Client: Which surface of the target does the binder cover?

Consultant: A patch of strands and loops on the cyclic nucleotide-binding domain protein from Bacteriovorax sp. Seq25_V, with acidic residues at one side and greasy and aromatic ones across the rest. Every structure and binding outcome here is computed, not measured.

Client: The target sequence is: MTFDIEDNTLHQLRERGEHITYTATSNLFYEGQIPVVAYLVISGNIHLTKNKKIKKTIGSGCLLGVKELLNNQPVNYSAVIMPGSDICFLSRSDFNEIIENEDDLSDKISQLLAI

The starting design, an 80-residue minibinder, is: MNEEKVKKLVEEFEKKHGTLVAVSVRLTPKGRLLVTVSIRLKSSNGPLKSQSFIVEPDEDYVEAVLRILKSGYEYLKRNQ

In silico complex, binder last:
Amino acid sequence: MTFDIEDNTLHQLRERGEHITYTATSNLFYEGQIPVVAYLVISGNIHLTKNKKIKKTIGSGCLLGVKELLNNQPVNYSAVIMPGSDICFLSRSDFNEIIENEDDLSDKISQLLAI
Amino acid sequence: MNEEKVKKLVEEFEKKHGTLVAVSVRLTPKGRLLVTVSIRLKSSNGPLKSQSFIVEPDEDYVEAVLRILKSGYEYLKRNQ
Repeated sequence: MTFDIEDNTLHQLRERGEHITYTATSNLFYEGQIPVVAYLVISGNIHLTKNKKIKKTIGSGCLLGVKELLNNQPVNYSAVIMPGSDICFLSRSDFNEIIENEDDLSDKISQLLAI
Repeated sequence: MNEEKVKKLVEEFEKKHGTLVAVSVRLTPKGRLLVTVSIRLKSSNGPLKSQSFIVEPDEDYVEAVLRILKSGYEYLKRNQ
């Protein structure tokens, strides 16, 4: 499941995560996998694929895999990142700290997970 | 130690499934570990397929490596 993130929340999440630039086409995750981290797209393009077919293209400000990460559920699509893309990795620990702070960011993340 | 457990896991996985596996660990700017797991079927030609994740320096990541190897292997088999 993917979420488009508003600018203020985006900035706060970026500060928490680890930034990785991809210089070659890579897989972020495979269909059927329980994610180990969530991914925030800072810039670039990600193709969501199912059964070897591109189903959707997503770009900056999109958060991938957070619901599945936190609920230990498998993703039902593969994610392929195009070269020149910047991704922010966010761990389960990052989200646990956010939720424990019980501030505006915590509320926003909790609202996203309720959907 | 994670390194010794990962070495054993990789050796066992390679023998059991006929795969080539590599695991690398790098320090991130914030002092975390960036773990990259790469896998290919021995019967295939081409580069290994890679997936990365982050963990804290004192965190056990061996089970995460195993999960990524299993899902990567299943994906490679389906897309042979």

The first step makes two mutations in the binder, T to R at position 28 and G to Y at position 72. What happens?

Consultant: T28, in the first strand, hydrogen-bonds to target E18, while G72, in the second helix, grazes target Y30. Computed binding goes down. R28 forms a salt bridge with E18 and Y72 hydrogen-bonds to Y30, but binder R32 stops resting against E18. The arginines may compete, though either mutation could be responsible.

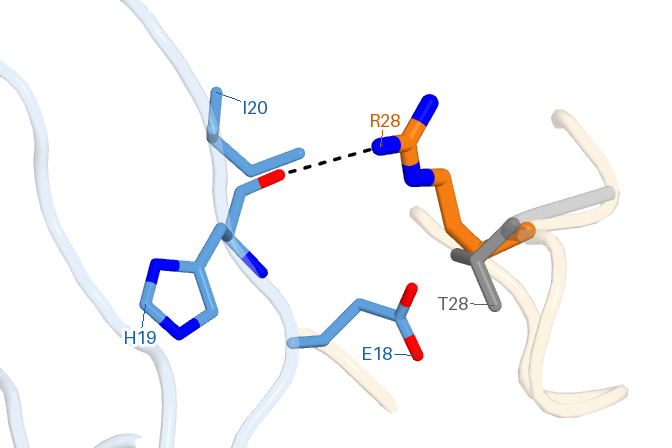
T to R at position 28 near target E18, H19 and I20, with the old side chain gray, the new one orange and target residues blue. Dashes in these pictures mark polar contacts in a single prediction; the text follows the consensus of the predictions, so the two can differ.

Client: What about Q to I at position 51 with F to Y at position 53?

Consultant: Both lie in the third strand. Q51 hydrogen-bonds to target Q33 and the L28 backbone, and F53 covers target V36 and V37. The pair lowers computed binding. I51 trades those bonds for contact with target N27 through Y30, and Y53 keeps both valines. A hydroxyl may suit that greasy spot poorly, but the mutations aren't separated.

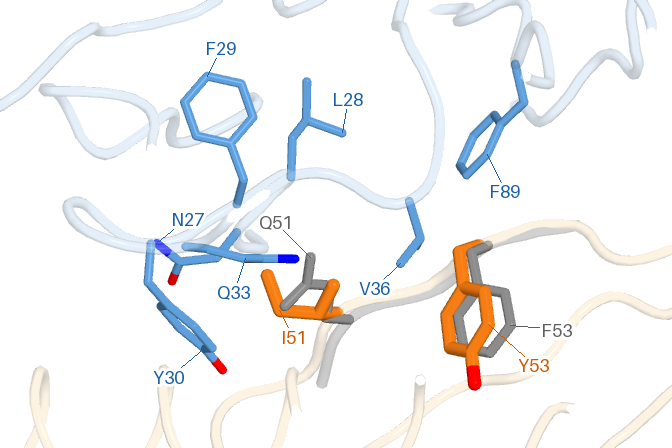
Q to I at position 51 and F to Y at position 53, with target N27 through Y30, Q33 and V36.

Client: And F to I at position 53 with G to P at position 72?

Consultant: F53 lies over the target valines, and G72 just reaches target Y30. Computed binding drops sharply. I53 loses V37, and P72 presses against Y30. Proline lacks the backbone hydrogen a helix needs, so helix distortion could add to the poorer coverage.

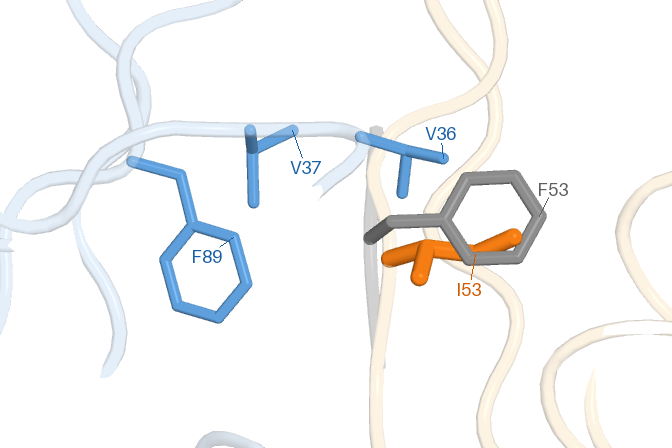
F to I at position 53, with target V36, V37 and F89.

Client: Next come K to E at position 30, R to H at position 32, F to A at position 53 and N to H at position 79.

Consultant: K30, in a loop, hydrogen-bonds to the target backbone at E15 and G17. R32, in the second strand, forms salt bridges with target E18 and D94. F53 covers the valines, and N79 touches target K52. Computed binding goes far down, and no reliable arrangement of the complex emerges. Removing positive charge beside acidic residues and stripping away a ring are both plausible causes.

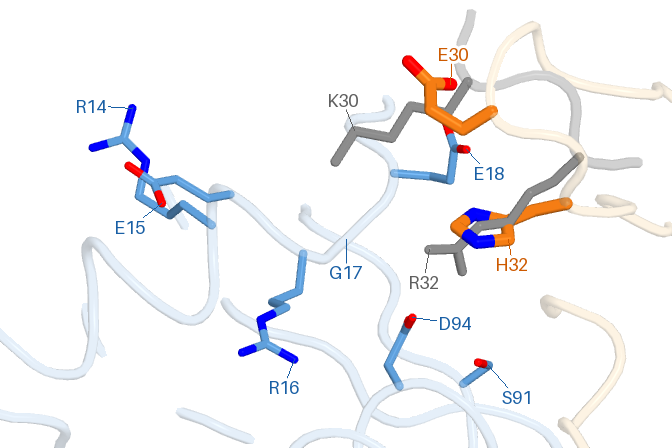
K to E at position 30 and R to H at position 32, laid onto the earlier design's pose near target E15, E18 and D94.

Client: What does L to W at position 34 do alone?

Consultant: L34, in the second strand, rests against target I20. With tryptophan, computed binding goes down. W34 still meets I20, and the third strand even gains backbone hydrogen bonds to target N27 and Y39. The contacts don't explain the loss, though the large ring may fit awkwardly.

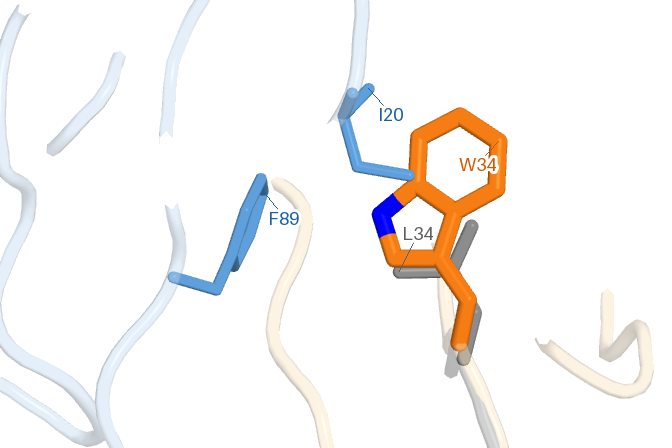
L to W at position 34, with target I20 and F89.

Client: How about S to F at position 50 and F to W at position 53?

Consultant: S50 skims target N27 and Y30, and F53 sits on the valines. Down goes computed binding. F50 meets target S26 and W53 keeps both valines, while binder I54 loses target S91. The added bulk may shift the strand.

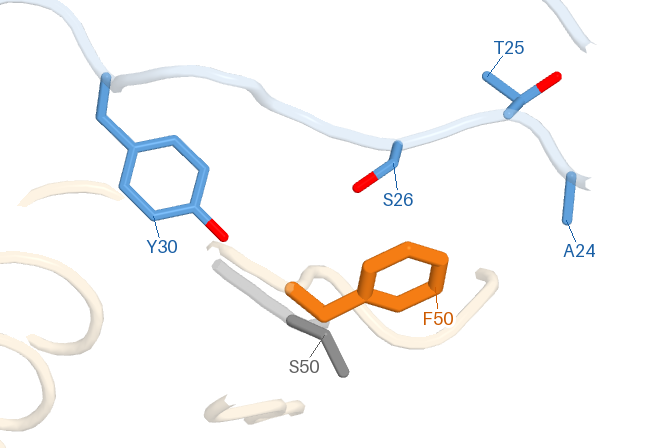
S to F at position 50, with target A24, T25, S26 and Y30.

Client: Then I to V at position 54 with S to Y at position 71?

Consultant: I54 touches target E18, F89 and S91. S71, in the second helix, hydrogen-bonds to target Q33. Computed binding goes up, and both mutations enter the working design. V54 gives up S91, while Y71 spreads across target Y30, G32 and Q33. Binder L34 now reaches target F89, and binder S50 pairs backbones with target N27. The ring probably covers the loop better than serine, though neither mutation is tested alone.

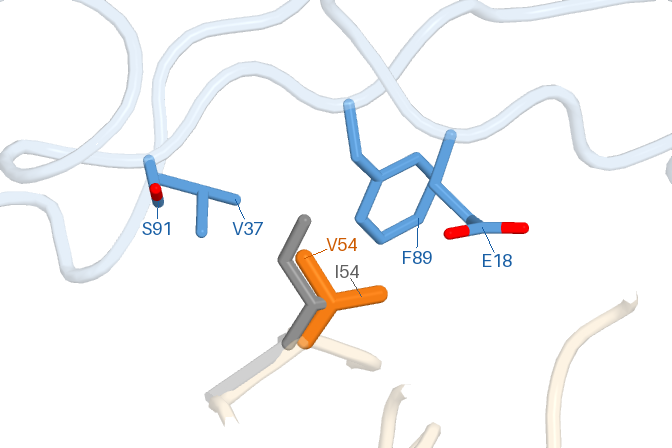
I to V at position 54, with target E18, V37, F89 and S91.

Client: What follows from S to A at position 52?

Consultant: In the working design, S52 touches target F89 and hydrogen-bonds through its backbone to target Y39. The mutation reduces computed binding. Alanine keeps both interactions, so the contacts offer no explanation. Serine's hydroxyl may matter in a way they miss.

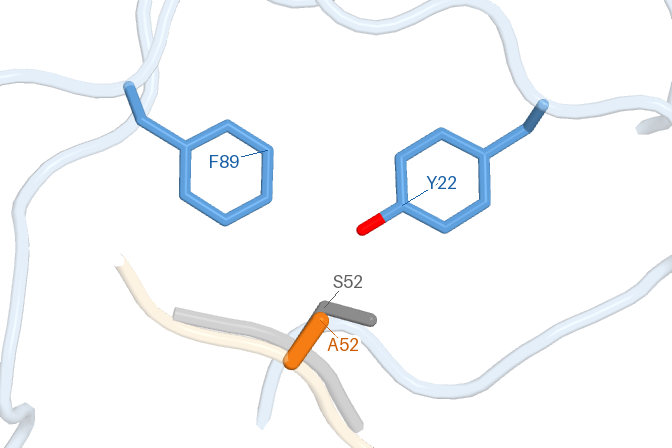
S to A at position 52, with target Y22 and F89.

Client: And Q to M at position 51 with I to T at position 68?

Consultant: Q51 now touches target L28 and Y30 and hydrogen-bonds to Q33. I68, in the second helix, leans on target V36. Computed binding falls. M51 touches Y30 and Q33 but loses L28, and both T68 and binder A64 are left without V36. Thinner hydrophobic contact is a likely cause.

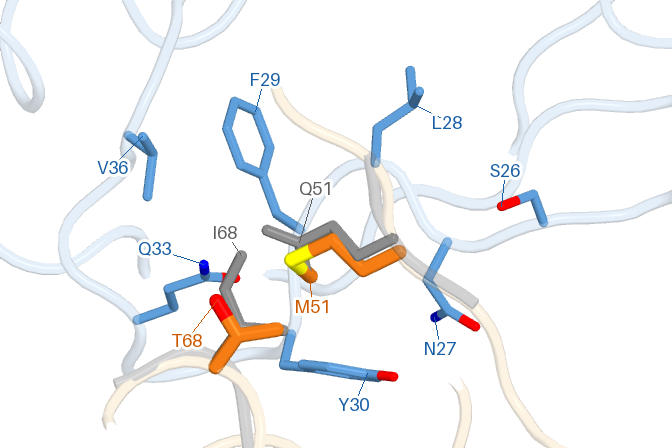
Q to M at position 51 and I to T at position 68, with target L28, Y30, Q33 and V36.

Client: Take L to F at position 34, I to E at position 39, Q to E at position 51 and Q to F at position 80.

Consultant: L34 meets target I20 and F89, and Q51 meets target L28, Y30 and Q33. I39 and Q80 only brush target Y30 and K52, respectively. Computed binding plunges, leaving no dependable placement for the binder. Burying new negative charges could be costly, but no single mutation can be blamed.

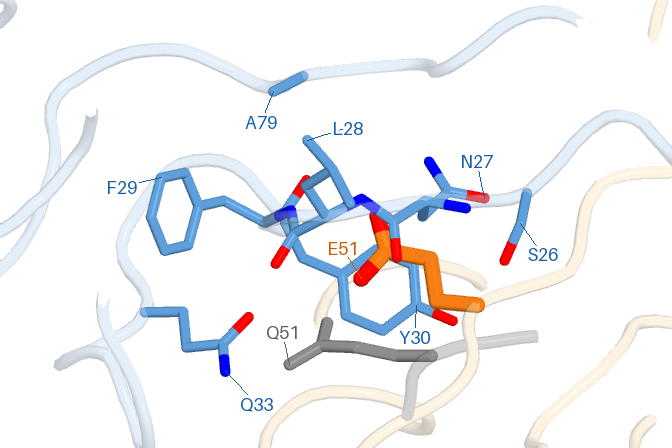
Q to E at position 51, laid onto the earlier design's pose near target L28, Y30 and Q33.

Client: What about just Y to H at position 71?

Consultant: Y71 lies across target Y30, G32 and Q33. Histidine takes computed binding down. H71 gains a hydrogen bond to the backbone of target E31 but loses G32, and the binder's strands lose contacts with target F89 and N27. This suggests that tyrosine's broader coverage is worth more than the new bond.

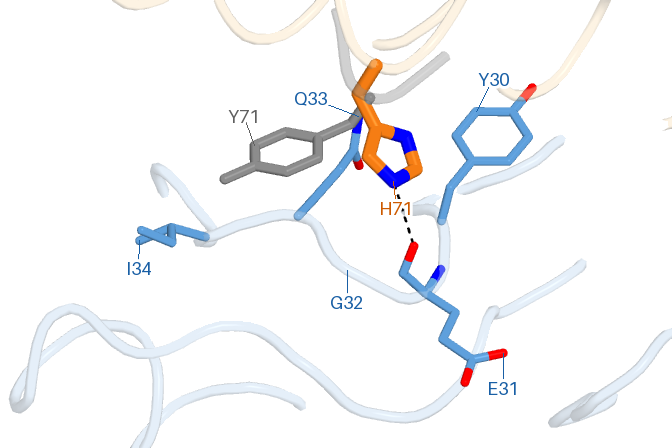
Y to H at position 71, with target Y30, E31, G32 and Q33.

Client: And R to Y at position 32 with S to R at position 52?

Consultant: R32 pairs with target E18 and D94, and S52 sits against target F89. There is a large fall in computed binding, with no trustworthy model of the complex. Tyrosine cannot form those salt bridges, and arginine probably crowds a greasy site, so either could do it.

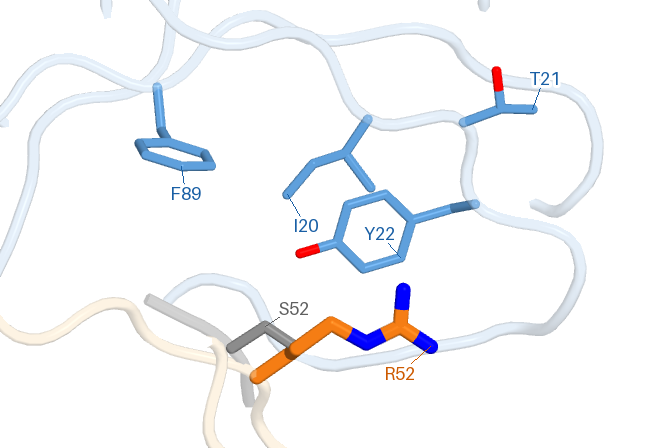
S to R at position 52, with target I20, T21, Y22 and F89.

Client: Now L to K at position 34, V to F at position 54, N to W at position 79 and Q to Y at position 80.

Consultant: L34 and V54 share target F89, and also touch target I20 and E18, respectively. N79 meets target K52, which Q80 grazes. Computed binding goes steeply down, and the binder's position becomes uncertain. Charge and extra bulk around F89 are suspects, though the mutations at the binder's tail may contribute.

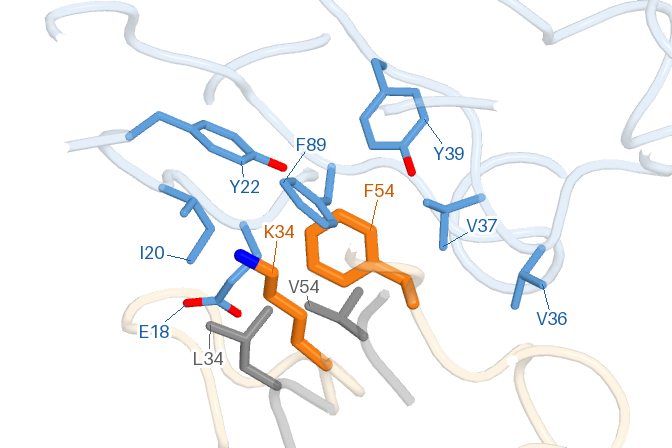
L to K at position 34 and V to F at position 54, laid onto the earlier design's pose near target E18, I20 and F89.

Client: What about S to L at position 52 with N to D at position 79?

Consultant: S52 contacts target Y39 and F89, and N79 target K52. Together the mutations send computed binding far down. L52 loses F89 and the backbone bond to Y39, and neighboring F53 loses target V37. D79 makes no lasting contact, although its charge might seem suited to lysine. Leucine may push the strand out of place.

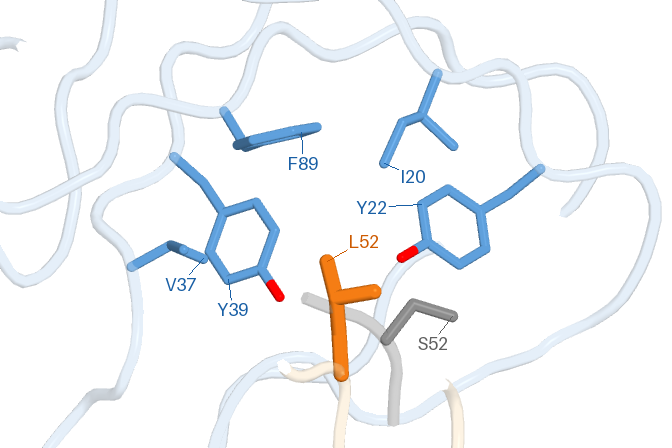
S to L at position 52, with target I20, V37, Y39 and F89.

Client: And S to K at position 38?

Consultant: S38, in the second strand, has no persistent contact with the target. Computed binding rises, so K38 joins the working design. Lysine makes no lasting contact either, leaving the gain unexplained. An effect on the binder's fold or overall charge is possible.

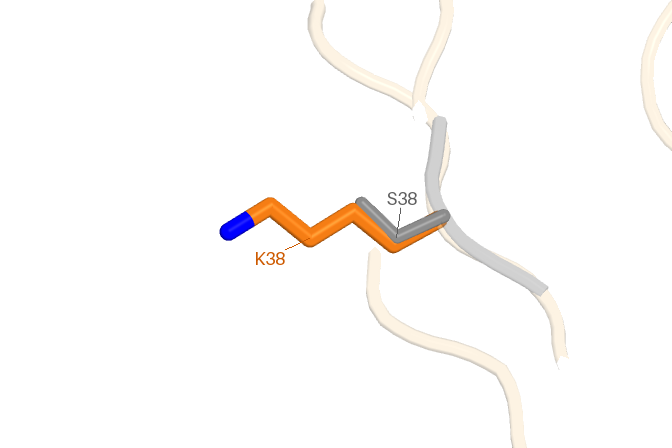
S to K at position 38, with no target residue close enough to be drawn.

Client: What about Q to L at position 51, V to I at position 54, R to S at position 67 and K to L at position 77?

Consultant: Q51 touches target L28, Y30 and Q33, and V54 target E18 and F89. R67 skims target I34 and V36, and K77 has no regular partner. Computed binding goes up, and the working design keeps all four. L51 lies along target N27 through Y30, I54 retains valine's partners, and S67 and L77 make no lasting contact. Binder I68 shifts from target V36 to Y30. Leucine may bury that stretch well, but isoleucine touched the same residues in a losing pair, so the credit stays uncertain.

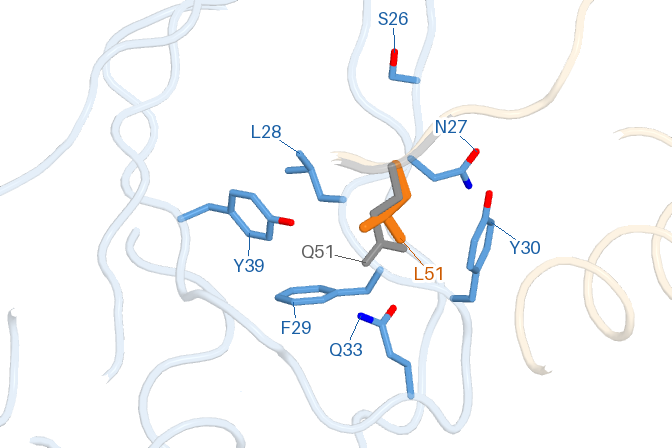
Q to L at position 51, with target N27, L28, F29, Y30 and Q33.

Client: Which design is best overall?

Consultant: The one from that step, with computed binding far above the start and a confidently predicted interface. It carries K38, L51, S67, Y71 and L77, with position 54 back to isoleucine.

Its sequence is: MNEEKVKKLVEEFEKKHGTLVAVSVRLTPKGRLLVTVKIRLKSSNGPLKSLSFIVEPDEDYVEAVLSILKYGYEYLLRNQ

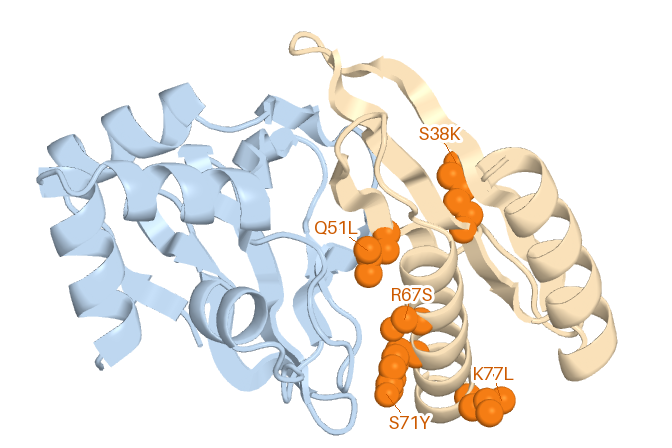
The final complex, with the target pale blue, the binder pale orange and side chains that differ from the start as orange spheres.

Client: So what does this target want from a binder?

Consultant: At the acidic patch around target E18 and D94, the predictions favor positive binder residues, K30 and R32, with small, polar T28 alongside. Over target I20 and F89 they favor medium aliphatic side chains, leucine at 34 and isoleucine or valine at 54, with serine at 52 and phenylalanine at 53 over target V36 and V37. Around target Y30 they favor tyrosine at 71, supported by binder L51, I68 and Y75, and away from the contacts, lysine at 38.

They disfavor tryptophan at 34, alanine at 52 and histidine at 71, each tested alone. Less certainly, since these mutations came in groups, they argue against removing the positive charges, enlarging 52, replacing F53, adding charge to the greasy center or putting proline in the second helix.